The binder, an antibody Fv, covered a largely helical surface of a DUF7079 domain-containing protein from Flavobacteriaceae, where aromatic and other nonpolar side chains lay beside positively charged ones. All structures and binding outcomes here were computed, not measured, and these predictions would need experimental confirmation.

Target sequence: MTLNKTIERRKPIWNVISEFYLDTELQEADYDRISKTLMASGFDIEELKAMDLYEVFPVLKENLLSAAGVWNGFDENWLHEACEKVYLKRKNRFFRWKIMCYNRFLYWMRKDHWIEMENRIKMRDYNSNRCTNP

Starting Fv: VH: EVQLVQSGAEVKKPGASVKVSCKASGYNITDFPYHWVRQAPGQGLEWIGGIYLATGYTIYRRKFQGRVTMTADTSTSTVYMELSSLRSEDTAVYYCARESYEFSLYWGQGTLVTVSS VL: DVQVTQSPSSLSASVGDRVTITCRSSQSIRESDGFSFFSWYLHKPGKAPQLLIYEVDNLESGVPDRFSGSGSGTDFTLTISSLQPEDFATYYCMQVYGATLTFGQGTKVEIK

The two are predicted to dock like this:
């Protein structure tokens, strides 16, 4: 898969994960929409959490640390460019160490969002494993 | 080489507070997480909590929540731990420790805090 | 809360003996990137704890190669292949999982 196709596949995931970094309280309809996008991505939950940690969190952790929050969403072009830059360095060991240190002290701010995703993905997997009428 | 130098031994009465310092030589204390660990007489090592100045947050073990405060002074490269409402059970050697790049610990020499009537 | 159980609590051994100390975590401590942050420390009275092994099986610089670590998932082992007089100490394992650090209860090694 070419780098361009790899980045394009990740952009919708970056968009919905970025919503965990808004000061706006997410509602059930938001979680339903986000989870549908994540499930359609073809990535499993551990891969999606790694994309958050190493591709989105490095870009948006400063919003978690700042008193000036973002309420209406992040500029899509800016987000994509920033996440792409971070994606290109995501395997560097010192980058990963630094990001893991930050995340251990900041994950509590988005932990509940990931609990919501895990529950919805598990429930959908359970339902899709049962015989249902089309 | 990491060197962590802690303040000297303290004797306190029950109900008092103690503040232990840990000076980090050769490093900016913002660059690494720092932890406090204690050992009571005849007991094992017990993690109290940690601070990572890059985030501005602290994390405390639930047992100590409400009695412990961890702070730092970047101008002196010093990390502090303050434990309040002291009891005899808080008699221990208190260690500061800095994380490594491998999430292991480099330790200070320890500070004996004795709580007695 | 993740618990760590260390065994044995104490042992007596002769110089030259092989010593094995184990720690068991109540759940897997594997991080999302596949690493397990598990370390071993030697502690003598009146001294700071000394790092021996980091990331399960990596020997710290300056530590004799008679020390080795192994394990995965929930079960971790420190081995001293040939005990020396200076190895009289209490040994602790430590795990890092999420935001918390957890120590084993310690193993006091006494030289006969």
């Amino acid at each position: 898969m070419t780098l361009n196709k790899t980045i394009e596949r990740r952009k919708p995931i970056w968009n919905v994960i970025s919503e965990f970094y808004l000061d706006t309280e997410l509602q059930e309809a938001d979680y339903d929409r986000i989870s549908k996008t994540l499930m359609a991505s073809g990535f499993d939950i551990e891969e999606l959490k790694a994309m958050d940690l190493y591709e989105v969190f490095p870009v948006l952790k400063e919003n978690l640390l700042s008193a000036a929050g973002v309420w209406n969403g992040f500029d899509e072009n800016w987000l994509h460019e920033a996440c792409e830059k971070v994606y290109l360095k995501r395997k560097n060991r010192f980058f990963r160490w630094k990001i893991m240190c930050y995340n251990r002290f900041l994950y509590w701010m988005r932990k509940d969002h990931w609990i919501e995703m895990e529950n919805r993905i598990k429930m959908r997997d359970y339902n899709s494993n049962r015989c249902t009428n089309p | 080489e990491v060197q962590l130098v802690q303040s000297g031994a303290e004797v306190k009465k029950p109900g008092a507070s103690v503040k232990v310092s840990c000076k980090a030589s050769g490093y900016n204390i913002t660059d690494f997480p720092y932890h406090w660990v204690r050992q009571a007489p005849g007991q094992g090592l017990e993690w109290i909590g940690g601070i990572y100045l890059a985030t501005g947050y602290t994390i405390y073990r639930r047992k100590f929540q409400g009695r412990v405060t961890m702070t730092a002074d970047t101008s002196t490269s010093t990390v502090y731990m303050e434990l309040s409402s002291l009891r005899s059970e808080d008699t221990a050697v208190y260690y500061c420790a800095r994380e490594s790049y491998e999430f292991s610990l480099y330790w200070g020499q320890g500070t004996l805090v004795t709580v007695s009537s | 809360d993740v618990q760590v159980t260390q065994s044995p609590s104490s042992l007596s051994a002769s110089v030259g003996d092989r010593v094995t100390i184990t720690c068991r975590s109540s759940q897997s401590i594997r991080e999302s990137d596949g690493f397990s942050f598990f370390s071993w420390y030697l502690h003598k009275p009146g001294k700071a704890p000394q790092l021996l092994i980091y990331e399960v099986d990596n020997l710290e610089s300056g530590v004799p190669d008679r020390f080795s670590g192994s394990g995965s998932g929930t079960d971790f082992t420190l081995t001293i292949s040939s005990l020396q007089p200076e190895d009289f100490a209490t040994y602790y394992c430590m795990q890092v999982y999420g935001a918390t650090l957890t120590f084993g209860q310690g193993t006091k090694v006494e030289i006969k």

Numbering is sequential along each chain. Binder residues are marked VH or VL, and all others belong to the target.

## Candidate 1

VH Y to I at position 52, VH T to Y at position 55 and VL F to D at position 35 were strongly disfavored relative to the starting design. VH Y52 and VH T55 had both lain against Y102 and F105. Reshaping this pair may have spoiled the fit, but the new complex could not be modelled reliably.

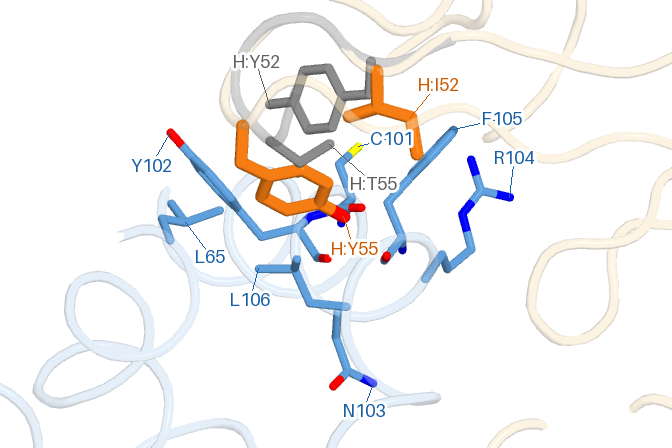
VH T55Y and Y52I overlaid on the earlier pose near Y102 and F105, with old side chains gray, new ones orange and target residues blue. Each close-up shows one of several predicted models, with close polar atoms joined by dashes; the text counts only contacts that most of the models share.

## Candidate 2

VH I to V at position 51, VH I to Q at position 59 and VL V to E at position 96 ranked far worse. No clear binding mode emerged. Polar glutamine may have been a poor substitute for VH I59 against the F105 ring.

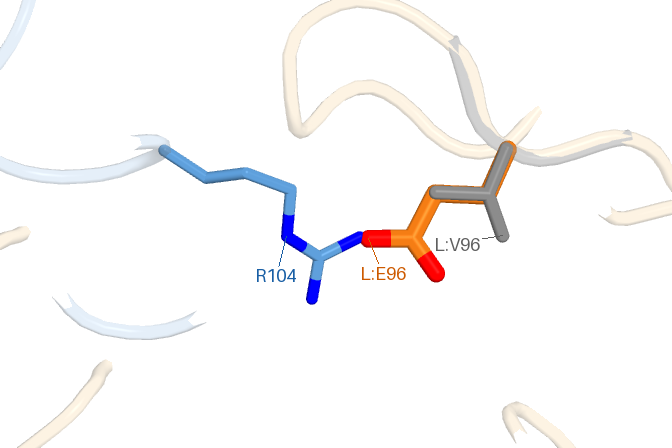
VL V96E overlaid on the earlier pose beside R104.

## Candidate 3

In VH, S to F at position 100 and F to M at position 103 left predicted binding about unchanged. VH position 100 kept its hydrogen bond to W97, which involved backbone atoms. The flexible methionine retained packing with W97 and R104 but lost M100 and C101, perhaps offset by a new salt bridge from VH E102 to R93. Neither swap was kept.

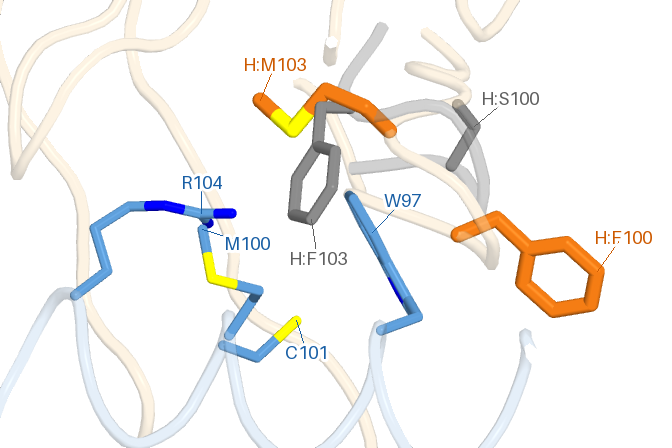
VH F103M and S100F with W97, M100, C101 and R104.

## Candidate 4

The VH swaps T to V at position 55, Y to M at position 57 and S to T at position 100 were predicted to destabilize the complex greatly. VH T55 and VH Y57 had together covered Y102, F105, L106 and W108. Where their replacements would sit was uncertain.

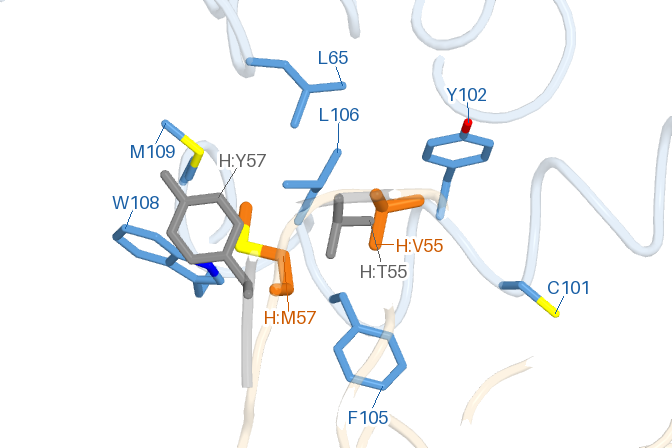
VH T55V and Y57M overlaid on the earlier pose near Y102, L106 and W108.

## Candidate 5

VH Y to I at position 52, I to E at position 59 and F to M at position 103 gave much weaker predicted binding, without a dependable structure. The methionine had been tolerated in candidate 3, so suspicion fell on the lost ring and added charge beside F105.

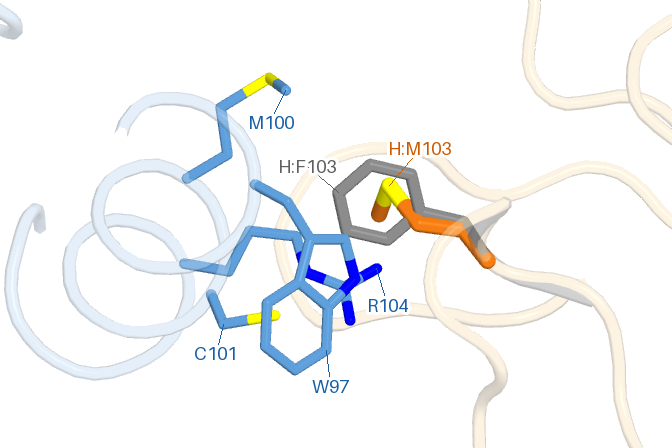
VH F103M overlaid on the earlier pose near W97 and M100.

## Candidate 6

VH T to V at position 55, VH Y to M at position 57 and VL V to E at position 96 were heavily disfavored by the calculation. VL V96 had only grazed R104. Glutamate could in principle pair with that arginine, but no reliable model supported this.

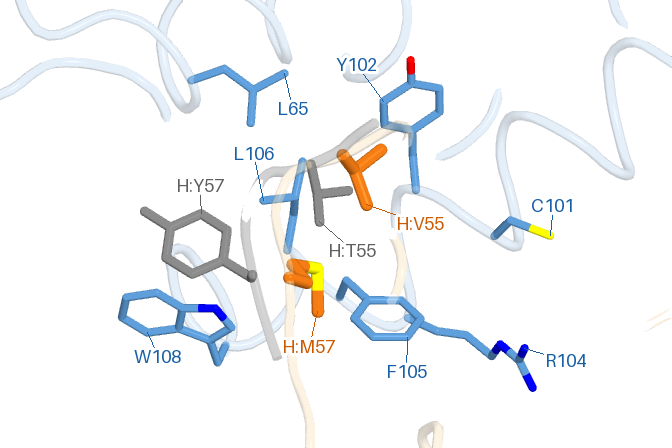
VH T55V and Y57M overlaid on the earlier pose near F105 and L106.

## Candidate 7

With VH H to Y at position 35, VH F to V at position 103 and VL A to Y at position 99, the Fv was expected to be a much weaker binder. Its placement was unresolved. Valine may have been too short to replace a ring spanning W97, M100, C101 and R104.

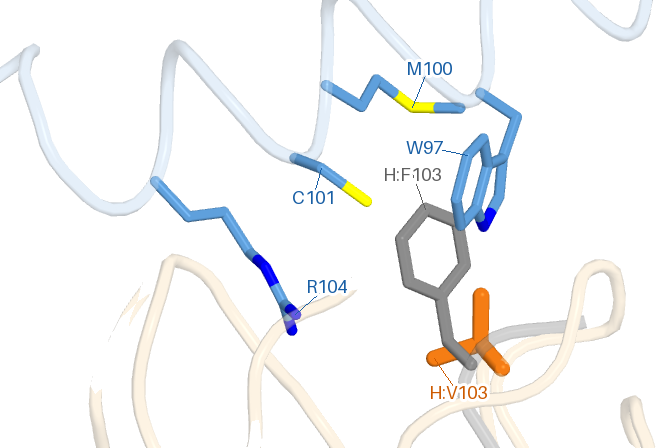
VH F103V overlaid on the earlier pose near W97 and R104.

## Candidate 8

VH P to R at position 33 and S to I at position 100 ranked far worse. VH P33 had rested against C101 and F105, a nonpolar spot that might not accommodate a long, charged arginine. The new contacts could not be assigned.

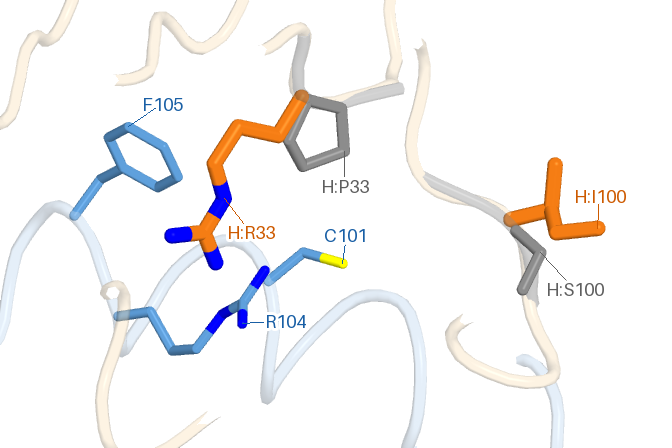
VH P33R and S100I overlaid on the earlier pose near C101 and F105.

## Candidate 9

Swapping VH T to L at position 55, Y to E at position 57 and S to W at position 100 sharply weakened predicted binding. The geometry was uncertain, but one plausible cost was putting a charge where VH Y57 had met the hydrophobic L106 and W108.

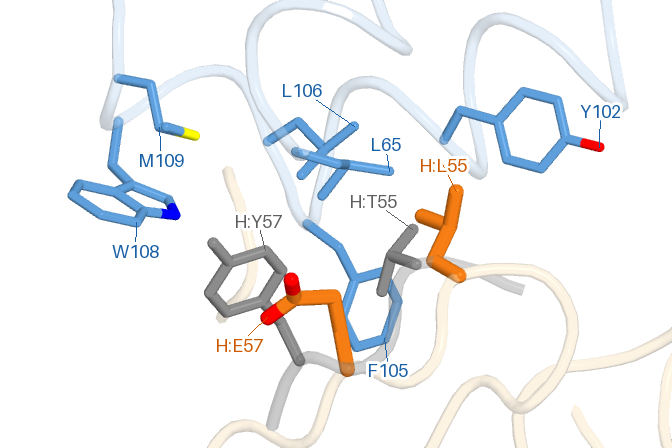
VH T55L and Y57E with Y102, L106 and W108.

## Candidate 10

VH E to Y at position 99 and VL V to D at position 96 were strongly disfavored. The first swap removed the acid that formed a salt bridge with R104. Aspartate nearby apparently did not compensate, although no trustworthy arrangement was obtained.

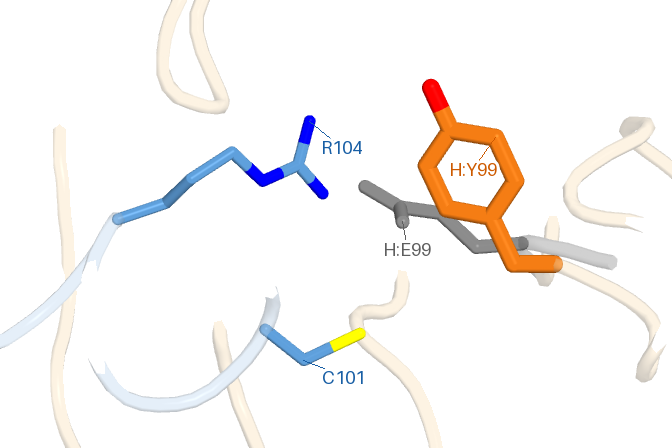
VH E99Y overlaid on the earlier pose beside C101 and R104.

## Candidate 11

VH Y to R at position 52, VH F to M at position 103 and VL L to I at position 101 were predicted to destabilize the complex severely. The Fv could not be placed with confidence. As in candidates 1 and 5, losing the ring facing C101, Y102 and F105 was a possible cause.

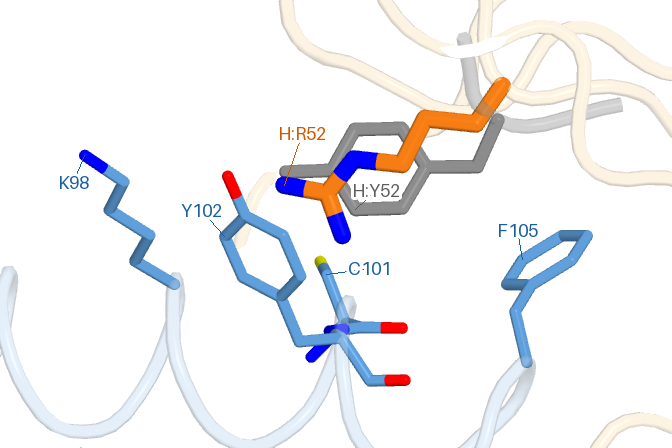
VH Y52R overlaid on the earlier pose near K98, Y102 and F105.

## Candidate 12

VL E to D at position 55 and A to Y at position 99 ranked about level with the current lead. The shorter acid lost its salt bridge to R93, and VL D33 lost its hydrogen bond to Y54. In possible compensation, VL Y99 leaned against R104 and VH E102 paired with R93. The swaps were not retained.

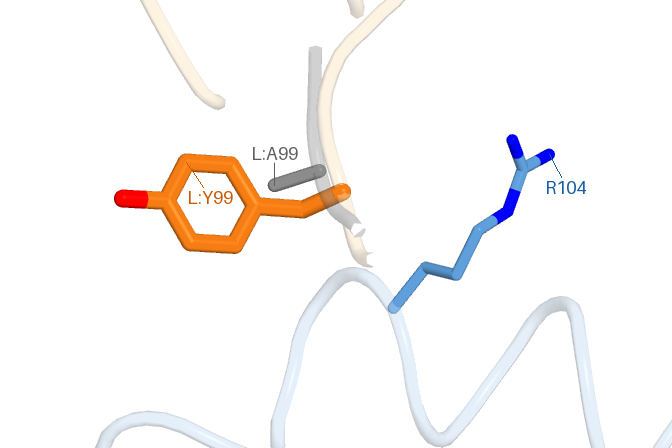
VL A99Y beside R104.

## Candidate 13

VH T to V at position 55 and Y to M at position 57 gave much weaker predicted binding and no well-defined complex. This pair was therefore unfavorable even without the third swaps of candidates 4 and 6. Loss of the threonine hydroxyl, the tyrosine side chain by L106, or both may have been responsible.

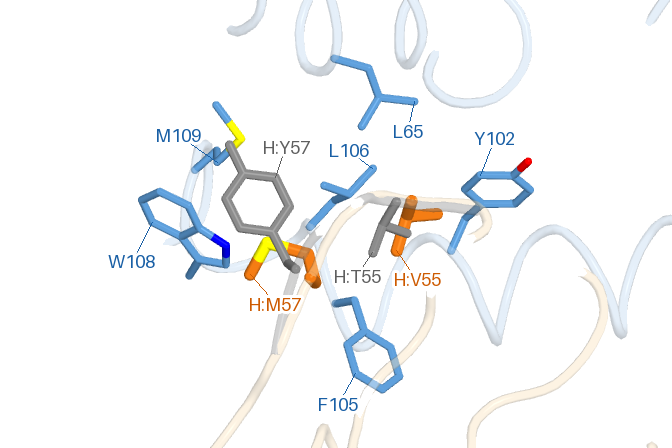
VH T55V and Y57M overlaid on the earlier pose near L65, L106 and W108.

## Candidate 14

VH A to I at position 54 and VL S to K at position 32 were favored by the calculation, and this candidate became the current lead. Alanine had contacted Y102, whereas the larger isoleucine met F94, K98 and C101 in a shifted pose. VH Y52 left C101 and Y102 to pack against and hydrogen-bond with R104, VH P33 lost F105, and VH D31 gained a backbone hydrogen bond to W97. VL K32 only brushed K49, much as serine had brushed E46 and L53. This suggested a larger role for the VH swap, although neither was tested alone.

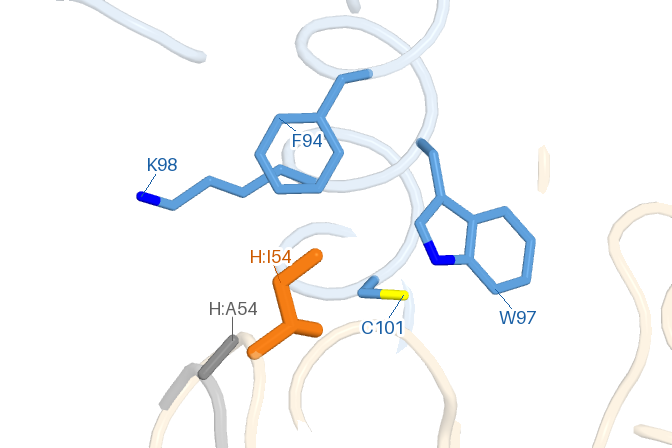
VH A54I near F94, K98 and C101, with the old binder overlaid on the new pose.

## Candidate 15

In VH, P to I at position 33, Y to F at position 52 and I to G at position 54 were predicted to stabilize the complex further, and all were carried forward. VH I33 met C101 and F105, whereas proline had lain against W97. Lacking a hydroxyl, VH F52 gave up the hydrogen bond to R104 and covered C101, Y102 and F105. VH G54 made no lasting contact, but may have left room for its neighbors to settle.

Elsewhere, VH D31 exchanged its W97 hydrogen bond for a salt bridge with K98, and VH Y57 gained L65 and L106. VH T55 lost C101, and VL R30 lost a salt bridge with E118. Better nonpolar packing around F105 plausibly outweighed the losses.

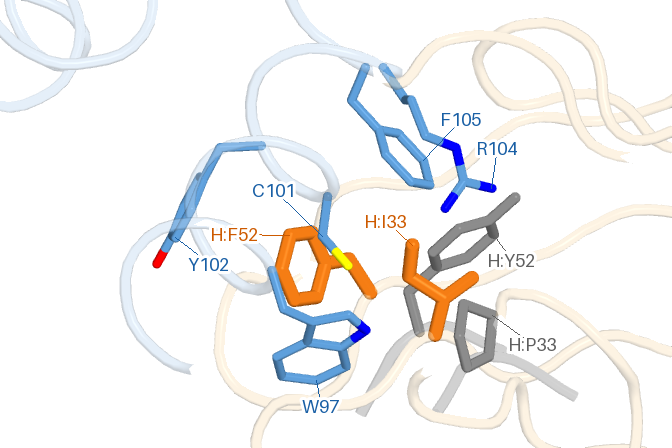
VH Y52F and P33I with W97, C101, Y102 and F105.

## Candidate 16

VH F to Y at position 52, VH S to T at position 100 and VL L to F at position 101 ranked far worse than the current lead. Both VH positions kept their contacts, and VL F101 skimmed R104 where leucine had made no stable contact. However, VL F35 lost R104, and VL A99 lost both its backbone hydrogen bond with R104 and its packing against F105. The bulkier VL F101 may have displaced these loops, though its effect was not isolated.

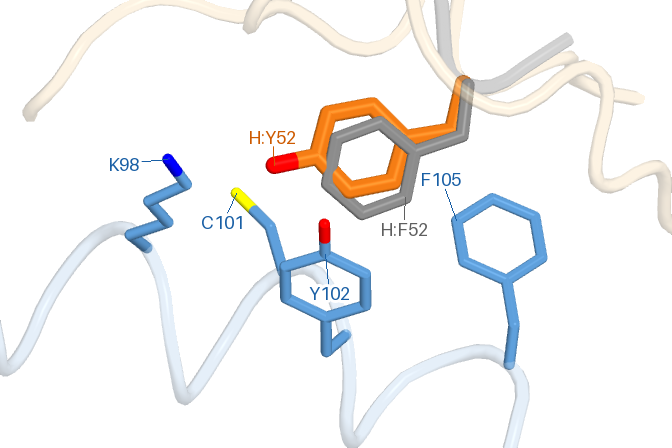
VH F52Y with K98, C101, Y102 and F105.

## Final design and target preferences

Candidate 15 was the best overall and was expected to be a much stronger binder than the starting Fv. It carried VH I33, VH F52, VH G54 and VL K32.

Final Fv: VH: EVQLVQSGAEVKKPGASVKVSCKASGYNITDFIYHWVRQAPGQGLEWIGGIFLGTGYTIYRRKFQGRVTMTADTSTSTVYMELSSLRSEDTAVYYCARESYEFSLYWGQGTLVTVSS VL: DVQVTQSPSSLSASVGDRVTITCRSSQSIREKDGFSFFSWYLHKPGKAPQLLIYEVDNLESGVPDRFSGSGSGTDFTLTISSLQPEDFATYYCMQVYGATLTFGQGTKVEIK

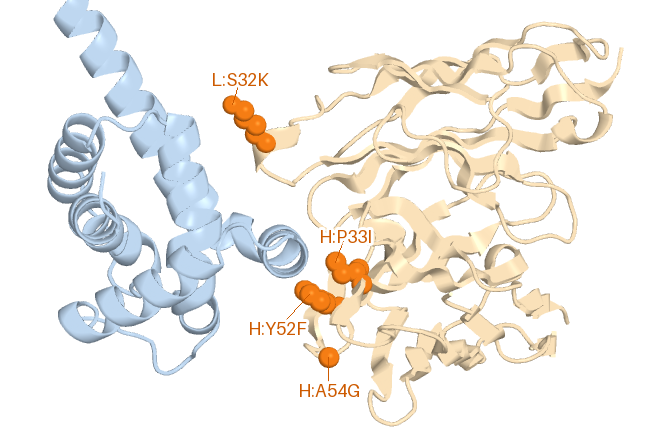
The final complex, with the target pale blue, the binder pale orange and side chains that differ from the start as orange spheres.

The predictions favored nonpolar coverage of C101, Y102, F105 and L106, supplied by aliphatic VH I33 and VH I59, aromatic VH F52 and VH Y57, and the small VH T55. The rings of VH F32, VH Y101 and VH F103 covered W97, with methionine tolerated at the last position in one combination. Acids suited the basic residues, VH D31 pairing with K98 and VH E99 with R104. That arginine was also held by the VL F35 ring and by backbone hydrogen bonds from VL G98 and VL A99.

The calculations disfavored combinations that put charge at VH position 33, 52, 57 or 59, removed the ring at VH position 52 or 57, removed the acid at VH position 99, or loosened the VL contacts with R104. Because every candidate combined swaps, these preferences for individual positions remained inferences.